The target is a DUF5405 domain-containing protein from the bacterial family Yersiniaceae, and the sequence used here may cover just one domain of it. Its binding site is a largely helical surface that includes a short connecting loop.

Target sequence: MGECPRVIINGVYAIMKTNSTDYILADVKTDKKTRQVYYPSVAVYSSELKLTADIINLCAKRAVFLKTINSIRELMSEGHRIAELCQQAINQLNKESEQ

The starting design, a 78-residue minibinder: QDDFRFKYMNSEERIEFMENFVNYVILLLDLHPEISPESKIKQYKFAISITRKYFDDSNKRARKLVRILKEEIEKLEQ

In silico complex, binder last:
Amino acid sequence: MGECPRVIINGVYAIMKTNSTDYILADVKTDKKTRQVYYPSVAVYSSELKLTADIINLCAKRAVFLKTINSIRELMSEGHRIAELCQQAINQLNKESEQ
Amino acid sequence: QDDFRFKYMNSEERIEFMENFVNYVILLLDLHPEISPESKIKQYKFAISITRKYFDDSNKRARKLVRILKEEIEKLEQ
């Protein structure tokens, strides 16, 4: 099986497109022993909007628990930043899949 | 800004996002005891204003979110 195109979001998630309608959300992980990066699948989406909303929620939750943000305005700004990254990734993947 | 968070969402996705947003606001403020009660109240009021900006009184789930945020304010005012 050839390598599927993927785009990394926020260093921790990957979005992949294996057919014309669906997206795969995956984690980005490094095997501690082999040092190889791998992408275990988390979910499959047929809606770009649901995919984006879930990634925003995951990144927001991560930021809150890691205490990298400390106000509502920072939480909202993070959501906006992630939404922009997701749109760019989706556009890139859709362009590549038309090849 | 706030508009970009909803730009790519349908109506169901928007309310689900707001429900998660409110939960994370509460968690965020609970994890930061160094933030004064007055500042927390101000931030909860801001969250109420955001909820009312995007949802009217006919949305039952949004009304619940406003009620939850008001309860958090009441706890801090006691």

Every structure and outcome described here came from computation, not from experiment.

On the target, one helical stretch presented Leu49, Ile56, Asn57, Lys61, Val64 and Phe65, the loop ran through Lys67 to Ser71, and another helical stretch presented Ile72, Leu75, Met76 and His80. The starting binder laid its second helix across this surface, with its first and third helices also making contact. Each trial made one swap in the running best and was judged against it.

## Trial 1: position 3

Swapping aspartate 3 to phenylalanine, in the binder's N-terminal loop, improved the modelled interface greatly. The aspartate had no lasting partner, whereas the new ring rested against the target's Met76. Binder Phe4 also reached target Ile56 and Ala83, and the backbone of binder Leu31 gained a hydrogen bond to target Lys67. Methionine pairs well with aromatic rings, so covering it probably contributed to the gain. The swap was carried forward.

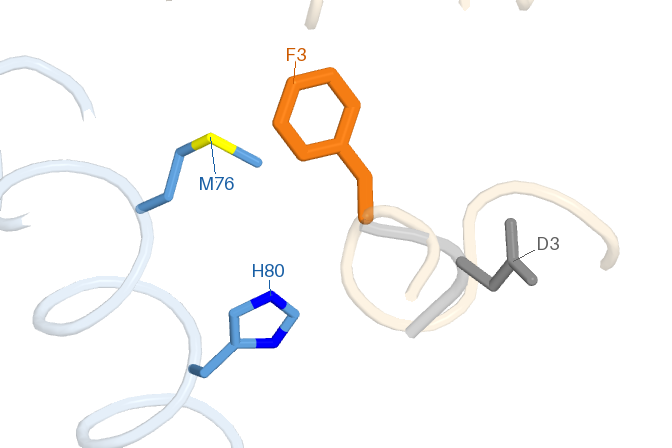
Aspartate 3 to phenylalanine near target Met76 and His80, with the old binder laid onto the new pose, the old side chain gray, the new one orange and target residues blue. In every panel, a dashed line is a polar contact in that particular model; the text counts only contacts that most of the models share.

## Trial 2: position 20

With asparagine 20 changed to aspartate in the binder's second helix, the modelled interface deteriorated. The asparagine had only grazed the target's Asn57, while the aspartate lay against it and formed a hydrogen bond. An added bond need not be a net gain: partly burying a charge means stripping away water, and that cost may have dominated here. Asn20 stayed.

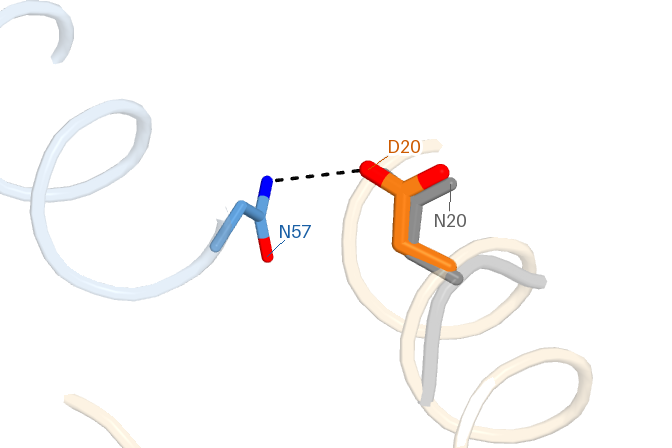
Asparagine 20 to aspartate, beside target Asn57.

## Trial 3: position 27

Leucine 27 to tyrosine, farther along the second helix, made the modelled interface deteriorate sharply. The leucine had leaned on the target's Val64. The tyrosine variant could not be placed with confidence, so its contacts are unknown, although a long, rigid ring may have been hard to accommodate. The leucine was retained.

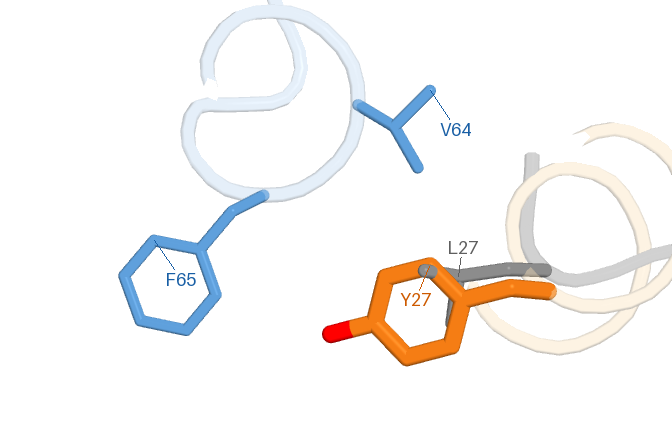
Leucine 27 to tyrosine, with target Val64 and Phe65.

## Trial 4: position 43

In the binder's third helix, glutamine 43 to asparagine caused a large deterioration of the modelled interface. The glutamine had touched the target's Ser71 and Ile72 and hydrogen-bonded to the Ile72 backbone. No reliable pose emerged for the variant. Asparagine offers the same amide on a side chain one carbon shorter, which suggests that reach mattered. The swap was dropped.

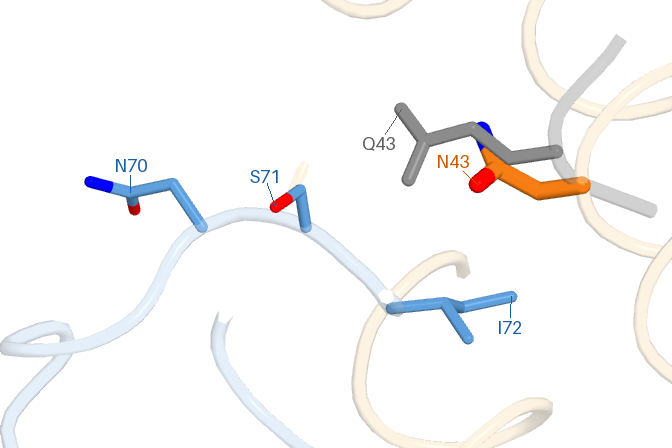
Glutamine 43 to asparagine, near target Asn70, Ser71 and Ile72.

## Trial 5: position 24

Changing tyrosine 24 to leucine, in the middle of the second helix, improved the modelled interface by a wide margin. The tyrosine had lain along the target's Asn57, Ala60 and Lys61. Leucine gave up Asn57, kept the others and reached target Leu75, thereby bridging both helical stretches. Binder Phe17 picked up target Asn57, and binder Leu31 met target Phe65. A compact, nonpolar side chain seemingly fitted better between the helices. Leu24 joined Phe3 in the running best.

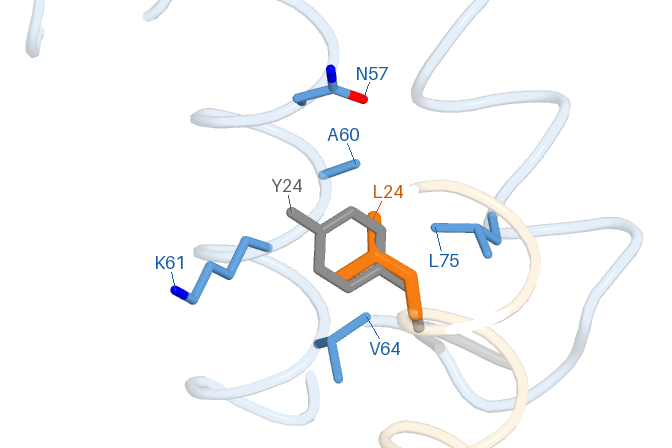
Tyrosine 24 to leucine, among target Asn57, Ala60, Lys61, Val64 and Leu75.

## Trial 6: position 32

After histidine 32 was swapped to tyrosine, in the loop following the binder's second helix, the modelled interface deteriorated. Histidine had contacted the target's Lys67 and Asn70 and hydrogen-bonded to the Ile69 backbone. Tyrosine preserved these interactions, pressed against Ile69 and added a bond to the Lys67 backbone. Binder Phe17 lost target Asn57, but the contacts did not clearly explain the result. His32 remained.

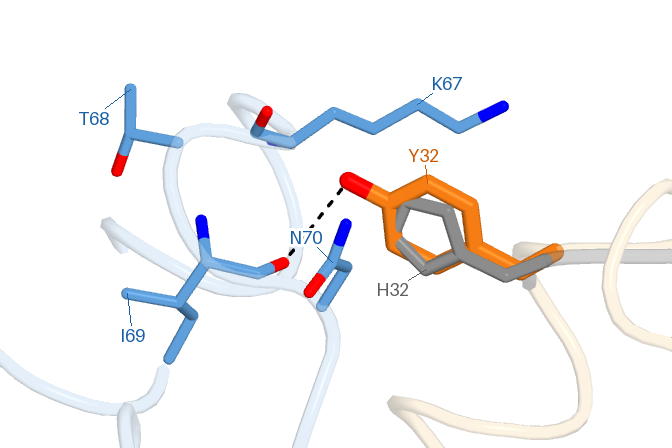
Histidine 32 to tyrosine, beside target Lys67, Thr68, Ile69 and Asn70.

## Trial 7: position 4

Phenylalanine 4 to valine, in the first helix, left the modelled interface about the same. The ring had covered the target's Met76 and Gly79, and valine sat against His80 and Ala83 instead. Phe4 had already changed partners between earlier models, so this position appeared to have no single required fit. The running best kept Phe4.

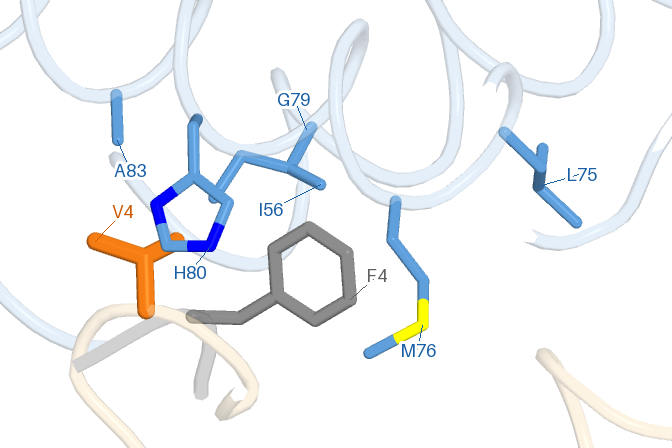
Phenylalanine 4 to valine, with target residues including Met76, Gly79, His80 and Ala83.

## Trial 8: position 27

The swap of leucine 27 to methionine made little difference to the modelled interface. Leucine by now touched both Val64 and Phe65 on the target, while methionine touched only Phe65. A flexible hydrophobic chain of similar volume was apparently an adequate substitute, where tyrosine had not been. Leu27 stayed in place.

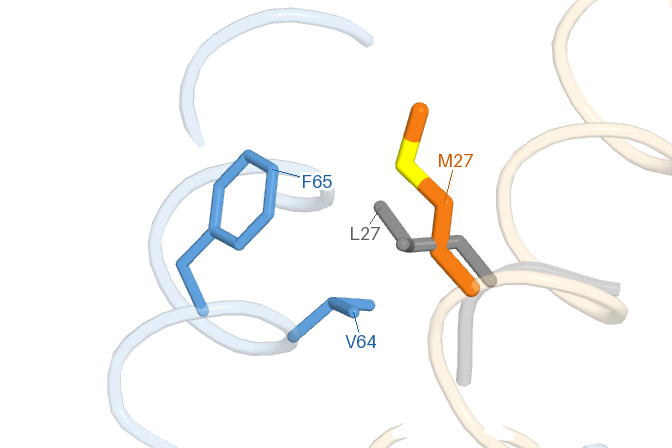
Leucine 27 to methionine, next to target Val64 and Phe65.

## Trial 9: position 43

When glutamine 43 was changed to arginine, the modelled interface deteriorated severely. Arginine still met the target's Ile72, but it lost Ser71 and hydrogen-bonded to the backbone of Asn70 instead of Ile72. The longer, charged side chain probably could not reproduce glutamine's geometry, and a bond to a nearby residue did not appear to compensate. The swap was set aside.

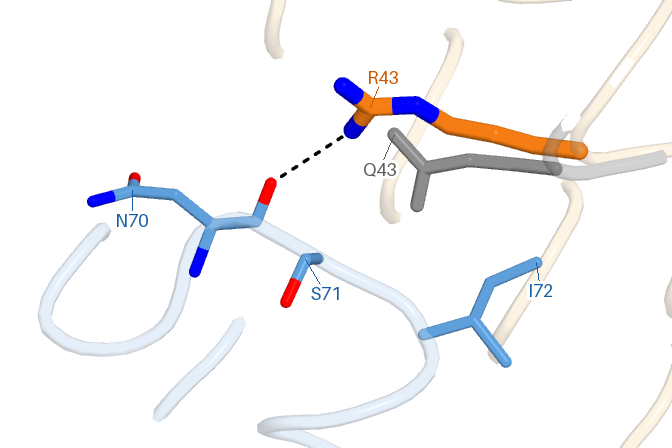
Glutamine 43 to arginine, with target Asn70, Ser71 and Ile72.

## Trial 10: position 43

Glutamine 43 to tyrosine brought a steep deterioration in the modelled interface. The variant's pose was too uncertain for its contacts to be read. With shorter, longer and aromatic replacements all faring badly, the likeliest explanation was that glutamine had the length and shape to bond with the backbone of target Ile72. Gln43 was kept.

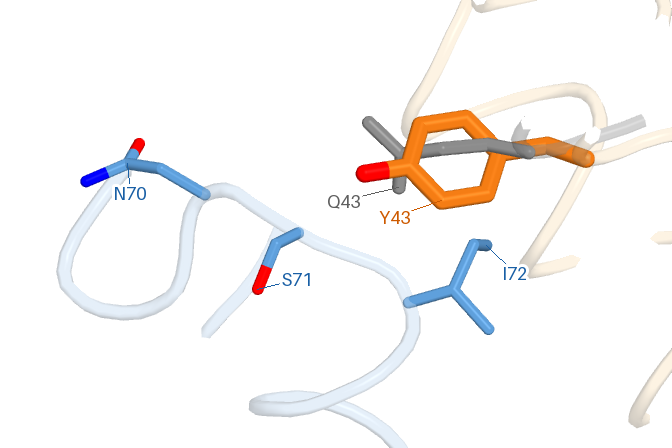
Glutamine 43 to tyrosine, beside target Asn70, Ser71 and Ile72.

## Trial 11: position 8

With tyrosine 8 swapped to glycine in the first helix, the modelled interface held roughly steady. The ring had rested on the target's Leu49, which glycine hardly reached. That contact may have mattered little, or its loss may have been offset as binder Phe3 gained target Ile56 and Gly79. The running best retained Tyr8.

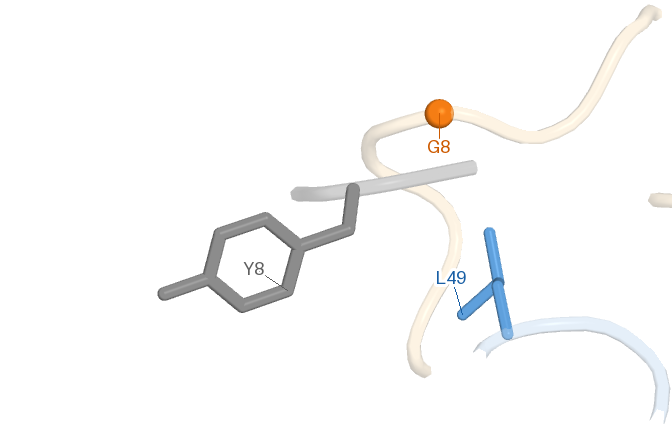
Tyrosine 8 to glycine, near target Leu49.

## Trial 12: position 28

Leucine 28 to tryptophan, late in the second helix, made the modelled interface deteriorate greatly. Leucine had nestled among the target's Val64, Ile69, Asn70 and Ser71. Tryptophan kept these partners and added Ile72, but binder His32 lost its hydrogen bond to the target's Ile69 backbone, and binder Gln43 lost target Ser71. The bulky ring may have wedged its neighbours away from the target loop. It was not carried forward.

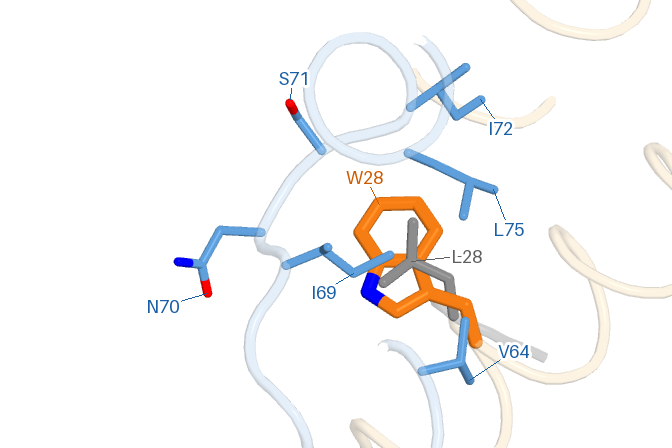
Leucine 28 to tryptophan, among target Val64, Ile69, Asn70, Ser71, Ile72 and Leu75.

## Trial 13: position 27

Swapping leucine 27 to isoleucine left the modelled interface essentially unchanged. Both isomers lay against the target's Val64 and Phe65. Taken with methionine and tyrosine, this suggested a position that accepted medium-sized nonpolar side chains regardless of branching. Leucine remained in the running best.

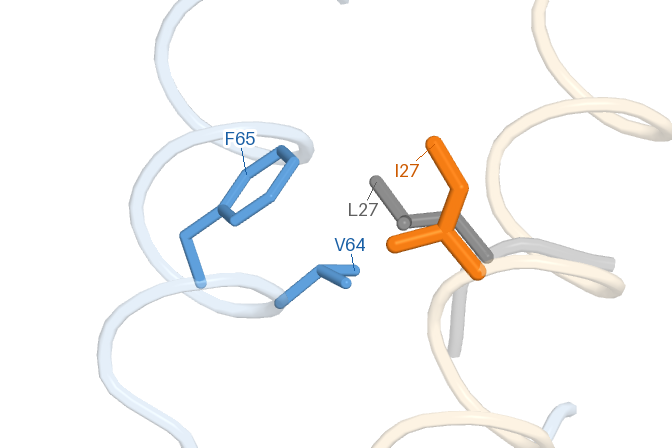
Leucine 27 to isoleucine, beside target Val64 and Phe65.

## Trial 14: position 28

On changing leucine 28 to phenylalanine, the modelled interface deteriorated sharply. Like tryptophan, the ring kept leucine's partners and added target Ile72, and again binder His32 lost its bond to the target's Ile69 backbone. Binder Leu24 and Leu31 also parted from target Ala60 and Val64, respectively. The repeated pattern pointed to a space too tight for an aromatic ring, and Leu28 stayed.

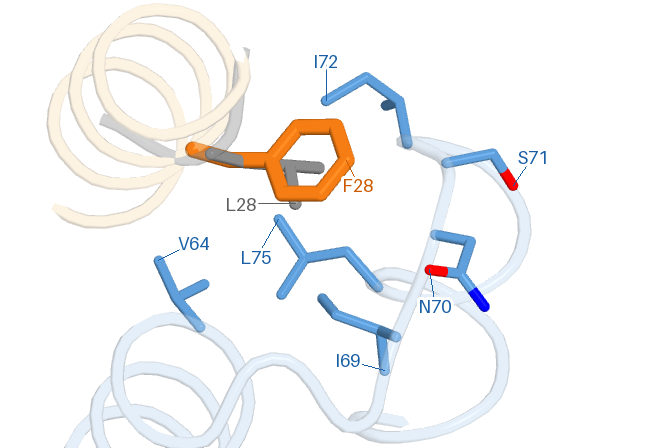
Leucine 28 to phenylalanine, with target Val64, Ile69, Asn70, Ser71, Ile72 and Leu75.

## Trial 15: position 1

At the binder's N-terminus, glutamine 1 to asparagine had no appreciable effect on the modelled interface. Glutamine had no consistent partner, and asparagine merely brushed the target's His80. The shortening that was so costly at position 43 presumably had little to disrupt here. Gln1 was retained.

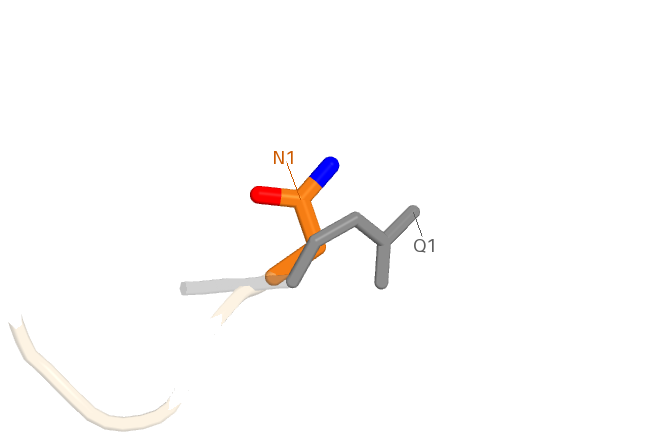
Glutamine 1 to asparagine, with no target residue close enough to be drawn.

## Trial 16: position 25

After valine 25 was changed to isoleucine in the second helix, the modelled interface stayed much as it was. Each side chain contacted the target's Ile72, and the extra carbon found no new partner. There seemed to be room for it but little to gain, and the running best kept Val25.

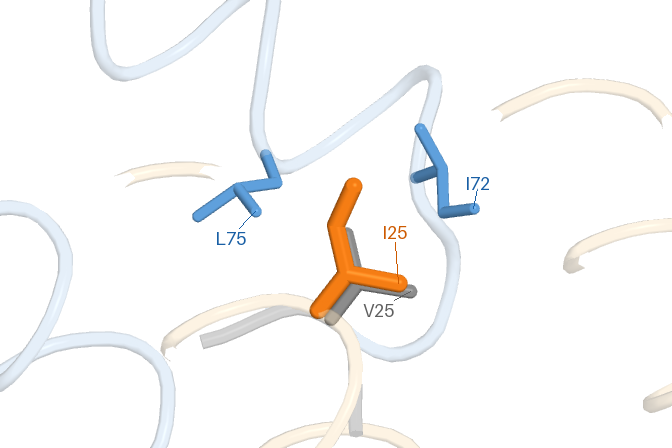
Valine 25 to isoleucine, near target Ile72 and Leu75.

## Trial 17: position 2

Aspartate 2 to tyrosine, in the N-terminal loop, improved the modelled interface. The aspartate had only skimmed the target's His80, whereas tyrosine settled onto Ile56, Met76 and Gly79, a nonpolar patch well suited to a flat ring. Binder Phe4 gave up target Met76 and Gly79, so the tyrosine may have taken over that surface and covered it more effectively. Tyr2 entered the running best.

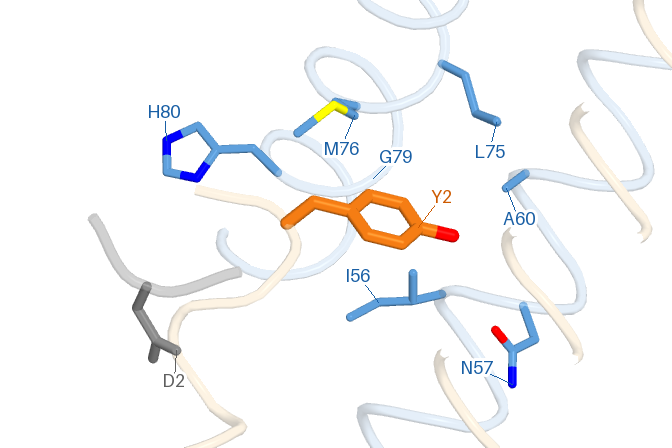
Aspartate 2 to tyrosine, with the old binder laid onto the new pose and target residues including Ile56, Met76, Gly79 and His80.

## Trial 18: position 21

The swap of phenylalanine 21 to isoleucine, in the second helix, led to a large deterioration of the modelled interface. The ring had spanned the target's Ile72, Leu75 and Met76, while isoleucine made only faint contact with Leu75. Binder Tyr2 also lost target Ile56. Hydrophobicity alone was apparently insufficient without the ring's reach and breadth. Phe21 was kept.

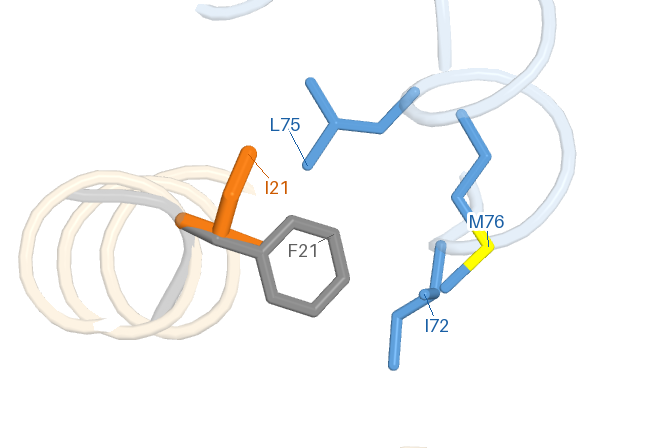
Phenylalanine 21 to isoleucine, beside target Ile72, Leu75 and Met76.

## The final design and what the predictions favor

The best design overall came from trial 17 and combined three swaps: aspartate 2 to tyrosine, aspartate 3 to phenylalanine and tyrosine 24 to leucine. Its modelled interface was greatly improved over the start and was predicted with confidence.

Final sequence: QYFFRFKYMNSEERIEFMENFVNLVILLLDLHPEISPESKIKQYKFAISITRKYFDDSNKRARKLVRILKEEIEKLEQ

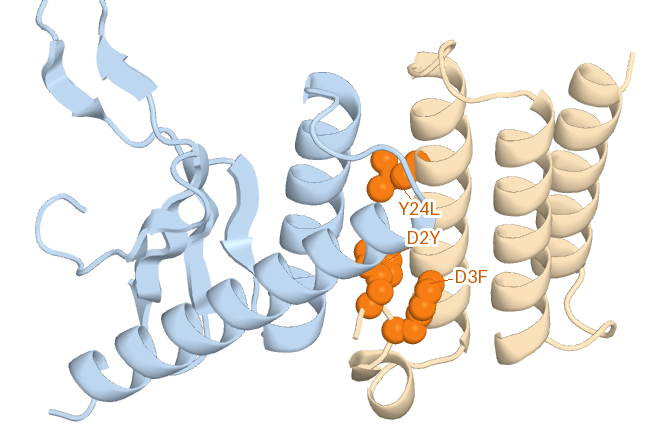
The whole final complex, with the target pale blue, the binder pale orange and the side chains that differ from the start as orange spheres.

The predictions favor a binder with a hydrophobic face whose side chains are closely matched in size to the target. On the binder, that means phenylalanine at 21 to span target Ile72, Leu75 and Met76, leucine at 24 to bridge the target's helices, and leucine at 28 against its loop. Aromatic rings at binder positions 2 and 3, near target Met76, are preferred to aspartates. The favored polar contacts run to the target's backbone, from binder Gln43 to Ile72 and from binder His32 to Ile69.

There is more freedom at binder position 27, where leucine, isoleucine and methionine served about equally, and positions 1, 4, 8 and 25 each tolerated the one alternative tried. The predictions argue against aromatic bulk at 28, tyrosine at 27 or 32, aspartate at 20, isoleucine at 21, and asparagine, arginine or tyrosine at 43. Above all, they favor side chains that cover the target's nonpolar surface while leaving those backbone hydrogen bonds intact.